# Nanobody variants against a Rhodospirillales VOC family protein

The starting design is a 123-residue nanobody whose three CDR loops meet a patch of helices and loops on the target, a VOC family protein from Rhodospirillales.

Target: MAKKVAPVPKGYRTVTPSLVVRGADAALGFYADVFGAEVLSRTYAEDEVTVLHAEMKIGNSIVVVSDELPAFGIWSPLAYGGSAVAQHLYVANVDEIWEHAVDAGCTVLVPLADTLYGERFAKVVDPFGHVWSMSKRIPAPKAEDIKAKTQAEGFSIYEPVGNREEQPYPTADGTQTESETAAA

Starting design: ELQLVESGGGLVQAGGSLTVSCAASGFTINYFQMGWSRQAPGKERELVAAIDFKGITNYADTVKGRFTISRDNAKNTLYLQMNSLKPEDTAMYYCAAAHLYSRRLRVELYEYWGQGTQVTVSG

Numbering is sequential along each chain. In CDR1, Tyr31 rests against target Phe30 and Phe128, and in CDR2, Phe53 covers target Asp25 and Ala26. CDR3 reaches target Arg22, Asp25 and the Asp47–Val49 loop.

The structures and binding effects, however plausible, are computed rather than measured. Each step edits the parent, the best design so far, which changes only where stated.

## Step 1: R106I

Binder Arg106, hydrogen-bonded to the backbone of target Asp47, becomes isoleucine. The edit sharply weakens predicted affinity. No reliable pose emerges, perhaps because isoleucine's side chain cannot donate a bond that steadies the starting arrangement.

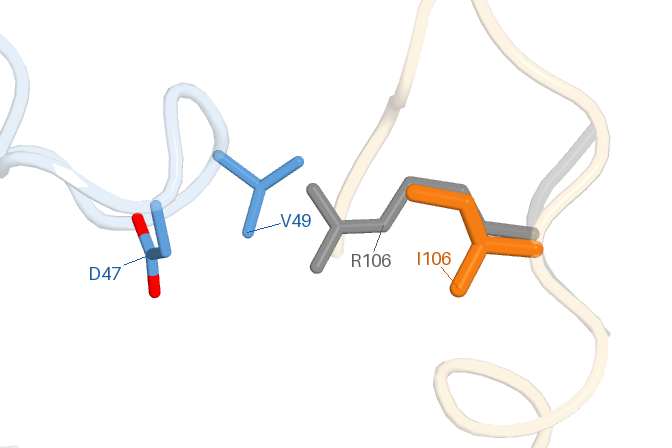
R106I overlaid on the parent's pose, with the old side chain gray, the new one orange, and target Asp47 and Val49 blue. Dashes in these pictures mark polar contacts in a single prediction; the text follows the consensus of the predictions, so the two can differ.

## Step 2: Y31N

Binder Tyr31, lying against target Phe30 and Phe128, becomes asparagine. Applied to the parent, this strongly disfavors modelled binding. The binder's placement becomes uncertain, and a small amide is probably a poor substitute for a ring on this aromatic patch.

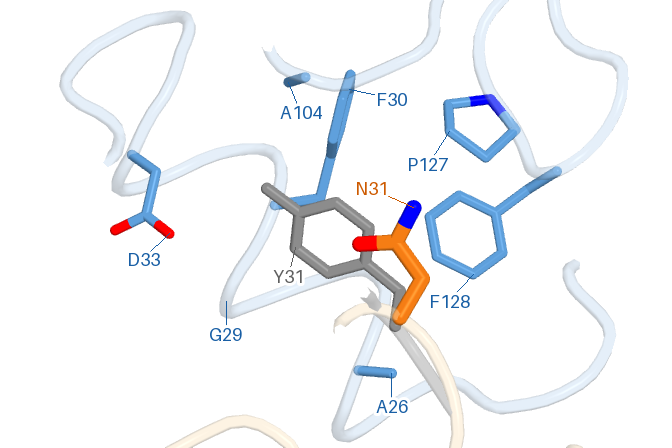
Y31N overlaid near target Phe30 and Phe128.

## Step 3: L100R and Y101P

Binder Leu100, against target Val49, becomes arginine, and binder Tyr101, against target Asp25, becomes proline. With both in place, predicted binding is far stronger, and this variant becomes the parent.

The pose shifts. Arg100 only brushes the target, including Glu68 and Pro70, while Pro101 grazes target Gly23 and Val49. Binder Thr28 gains a hydrogen bond to the backbone of target Ala104, and binder Tyr31 trades target Phe128 for Gly29. Binder Arg104 and Arg106 lose their bonds to target Glu48 and Asp47, respectively.

Proline may reshape CDR3, and arginine may suit the acidic surroundings, but neither edit is tested alone.

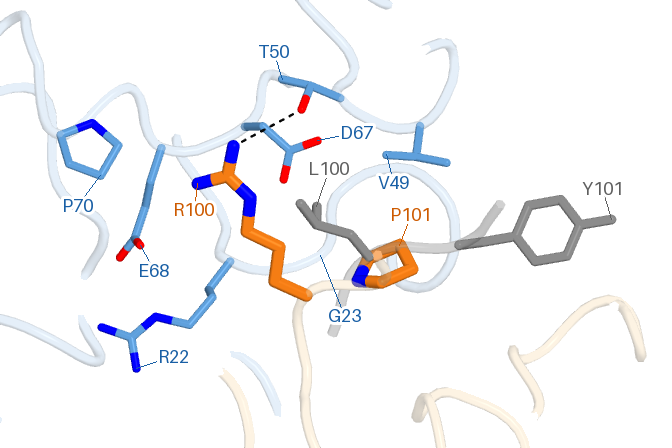
L100R and Y101P near target Gly23, Val49, Glu68 and Pro70.

## Step 4: Y31H and S102F

Binder Tyr31 now touches target Gly29 and Phe30 and hydrogen-bonds to Asp33, while binder Ser102 skims target Val49. Changing them to histidine and phenylalanine is expected to lower affinity greatly. No convincing complex results. The smaller ring at 31 or the added bulk at 102 could be responsible.

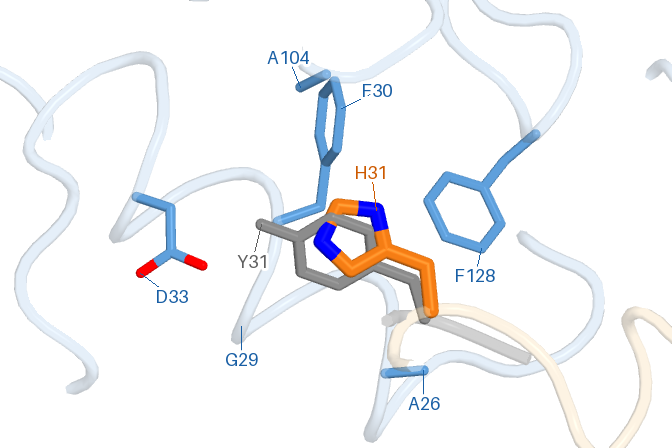
Y31H overlaid near target Gly29, Phe30 and Asp33.

## Step 5: S102Y and R103E

Binder Ser102 and Arg103 both border target Val49, and the arginine forms a salt bridge with target Glu48. Substituting tyrosine and glutamate is worth a look because it severely impairs predicted binding. The pose is unresolved, though glutamate plausibly repels this acidic loop and tyrosine may crowd it.

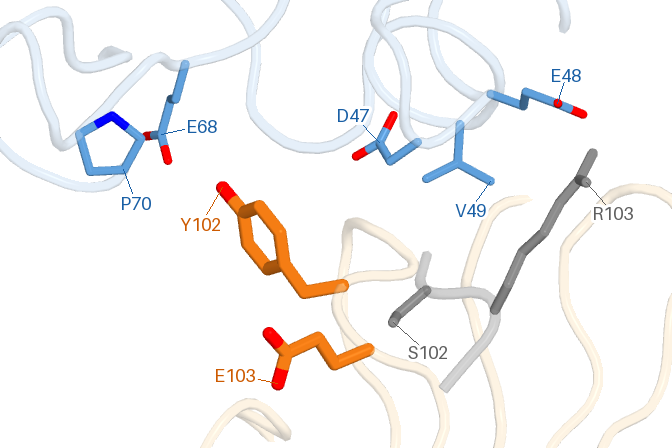
S102Y and R103E overlaid near target Asp47, Glu48 and Val49.

## Step 6: R100S and E111W

Binder Arg100 lightly touches target Glu68 and Pro70, and binder Glu111 forms a salt bridge with target Arg22. If they become serine and tryptophan, engagement is predicted to suffer badly. No dependable pose remains, possibly because both edits remove charges that complement the target.

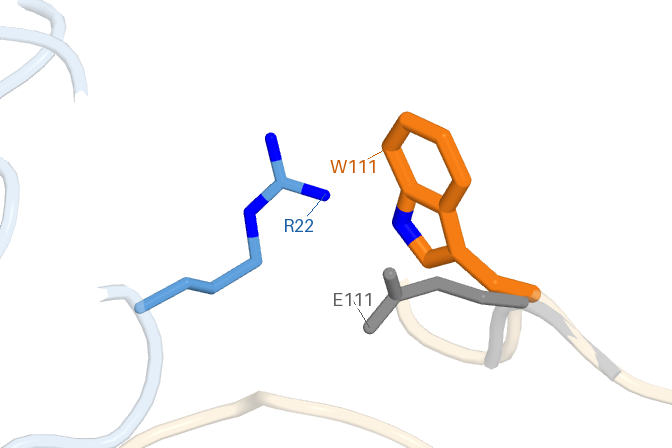
E111W overlaid near target Arg22.

## Step 7: F53M

Binder Phe53, covering target Asp25 and Ala26, becomes methionine. This greatly weakens predicted affinity. The binder cannot be placed reliably, suggesting that a flat ring suits this helix surface better than a flexible chain.

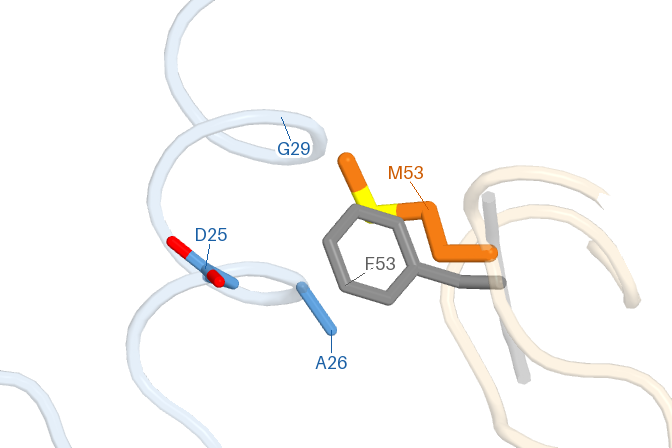
F53M near target Asp25, Ala26 and Gly29.

## Step 8: K54V and E111W

Binder Lys54 pairs with target Asp25 and hydrogen-bonds to Tyr44, close to the target's like-charged Arg42. Binder Glu111 pairs with target Arg22. Applied to the parent, valine and tryptophan here strongly disfavor computed binding. The pose is uncertain, and losing the salt bridges probably outweighs any relief from repulsion.

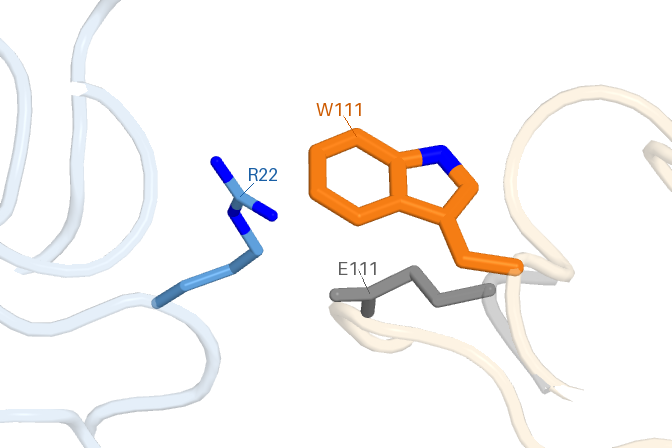
E111W overlaid beside target Arg22.

## Step 9: N30K

Binder Asn30, in CDR1, has no lasting target contact. With lysine in its place, predicted binding is stronger, and N30K joins the parent. Lys30 forms a salt bridge with target Asp33, while binder Tyr31 loses contact with target Gly29. The long, positive side chain likely helps by reaching the acidic helix.

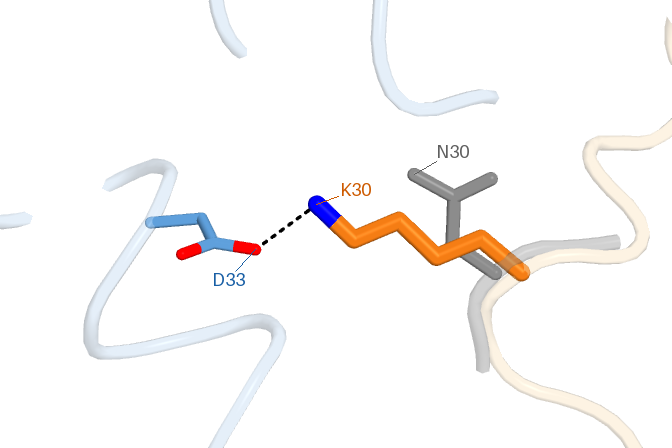
N30K near target Asp33.

## Step 10: F53P and H99Q

Binder Phe53 covers target Asp25 and Ala26. Binder His99 nestles among target Arg22, Leu78 and Phe128 and hydrogen-bonds to the Pro127 backbone. Changing them to proline and glutamine is expected to lower affinity steeply. No clear pose emerges, perhaps because both sites lose aromatic packing.

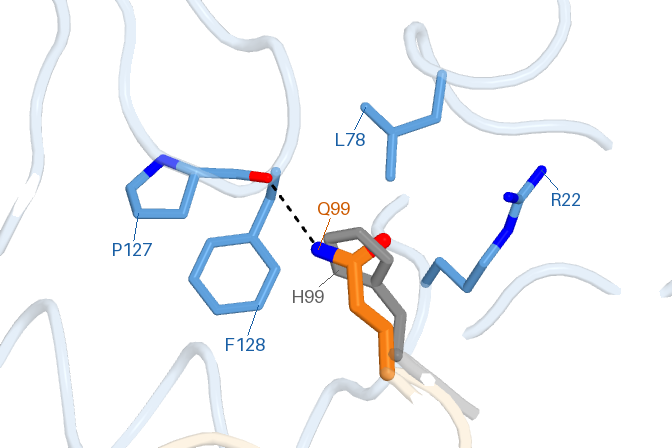
H99Q near target Arg22, Leu78, Pro127 and Phe128.

## Step 11: I56K and E111D

Binder Ile56, with no persistent target contact, becomes lysine, and binder Glu111, paired with target Arg22, becomes aspartate. The combination merits attention because it markedly impairs predicted binding.

Lys56 finds no steady partner, and Asp111 keeps the salt bridge. Binder Tyr31 regains target Gly29, but binder His99 loses its hold on target Pro127 and Phe128. The shorter acid may pull CDR3 out of position.

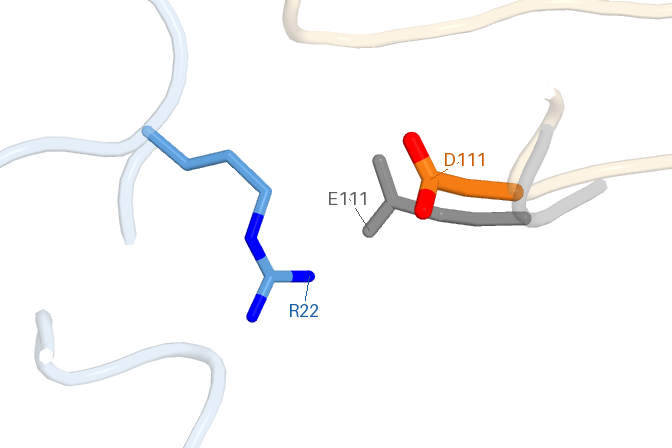
E111D near target Arg22.

## Step 12: A98S and H99Y

Binder Ala98 makes no stable target contact, while its neighbor His99 sits among target Arg22, Leu78 and Phe128. If they become serine and tyrosine, engagement is predicted to be much poorer. The complex is ill defined, and tyrosine may be too large for the site.

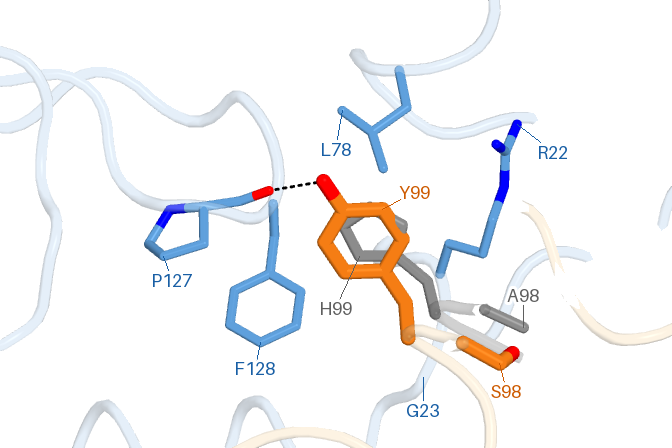
A98S and H99Y near target Arg22, Leu78 and Phe128.

## Step 13: K30R and E111D

Binder Lys30 and Glu111, paired with target Asp33 and Arg22, become arginine and aspartate. Together they sharply weaken predicted affinity. The salt bridges survive, yet binder His99 again loses target Pro127 and Phe128. The repeat points toward the shared E111D, without isolating it.

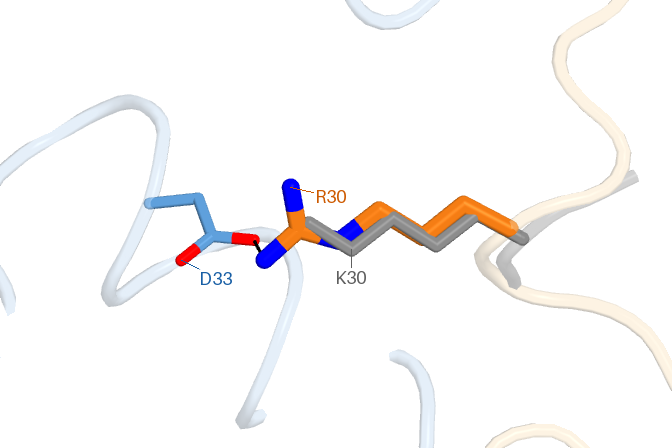
K30R near target Asp33.

## Step 14: Y31E and H99V

Binder Tyr31 contacts target Phe30 and Asp33, and binder His99 bonds to the backbone of target Pro127. Applied to the parent, glutamate and valine here heavily disfavor modelled binding. No trustworthy pose results. Glutamate may repel target Asp33, and valine's side chain cannot hydrogen-bond.

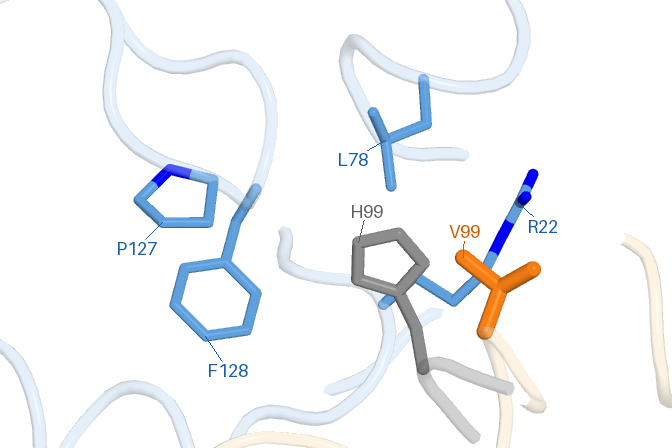
H99V overlaid near target Leu78, Pro127 and Phe128.

## Step 15: R103Y and E111W

Binder Arg103 leans on target Val49, and binder Glu111 pairs with target Arg22. With tyrosine and tryptophan in their places, predicted binding is far weaker. Placement is uncertain, as in every E111W variant. The lost charge pair is a likely cause, though another edit always accompanies it.

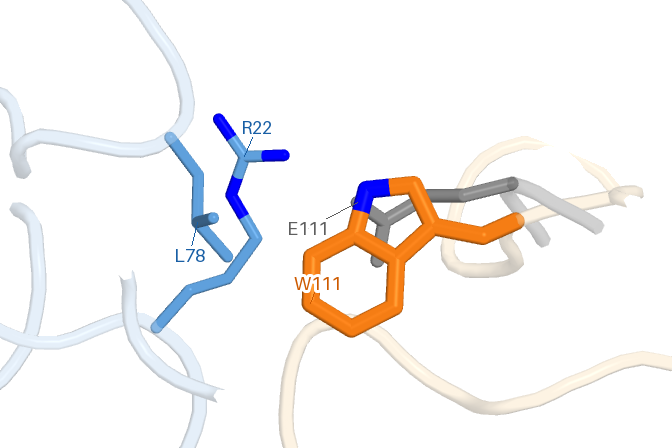
E111W near target Arg22 and Leu78.

## Step 16: Y31D

Binder Tyr31, touching target Phe30 and bonded to Asp33, becomes aspartate. This is expected to lower affinity drastically. The pose is unresolved, probably because the edit removes the ring and brings like charges together.

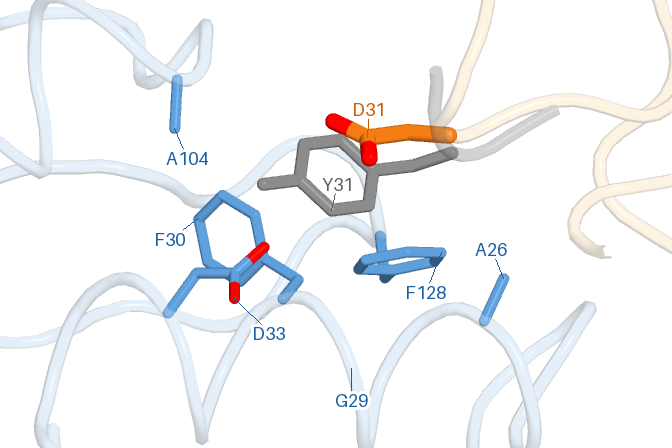
Y31D overlaid near target Phe30 and Asp33.

## Step 17: H99Q

Binder His99, contacting target Arg22, Leu78, Pro127 and Phe128, becomes glutamine. The edit is worth a look because it impairs predicted binding on its own, though less than when paired with F53P.

Gln99 keeps target Arg22 and the Pro127 hydrogen bond but loses Leu78 and Phe128. Binder Arg103 gains a bond to the backbone of target Glu48, which apparently cannot replace the ring's packing.

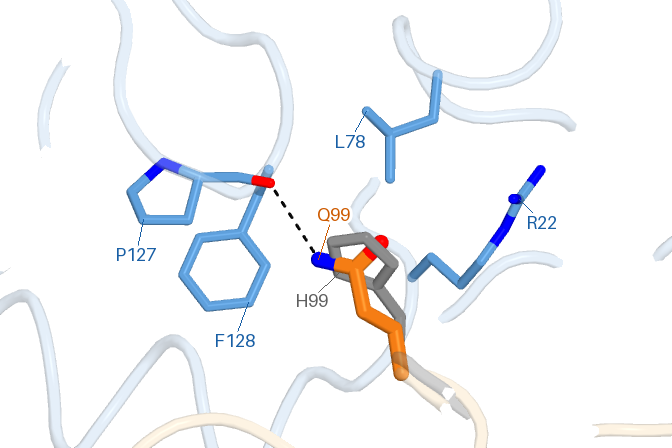
H99Q beside target Arg22, Leu78, Pro127 and Phe128.

## The design with N30K, L100R and Y101P

The variant from step 9 ranks highest, with a confidently modelled interface and predicted binding far stronger than the start's.

Final design: ELQLVESGGGLVQAGGSLTVSCAASGFTIKYFQMGWSRQAPGKERELVAAIDFKGITNYADTVKGRFTISRDNAKNTLYLQMNSLKPEDTAMYYCAAAHRPSRRLRVELYEYWGQGTQVTVSG

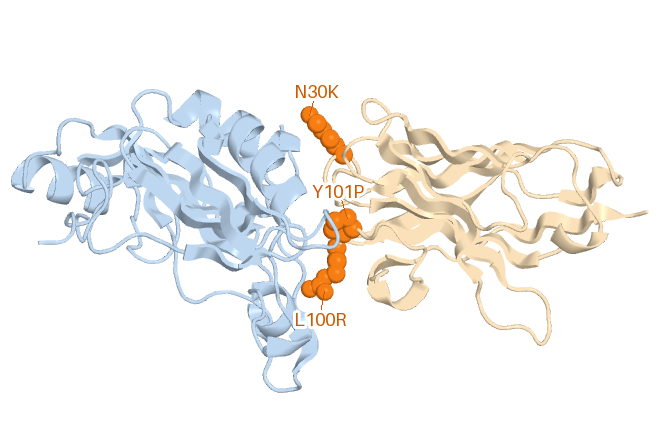
The final complex, with the target pale blue, the binder pale orange, and side chains that differ from the start as orange spheres.

## What this target wants

The predictions favor a core of binder rings: Tyr31 against target Phe30 and Asp33, Phe53 over target Asp25 and Ala26, and His99 among target Arg22, Leu78, Pro127 and Phe128.

Around that core they favor complementary charges. Binder Lys30, Lys54 and Arg100 pair with target Asp33, Asp25 and Glu68, respectively, and binder Glu111 with target Arg22. Arg100 is supported only together with binder Pro101. Binder Thr28, Phe32 and Arg103 add contacts with target Ala104, Pro127 and Val49.

The predictions disfavor replacing the binder's rings at 31, 53 and 99. On the weaker evidence of paired edits, they also disfavor bulky aromatics at 102, an acid or aromatic at 103, and replacing Glu111, even with an aspartate that keeps the salt bridge.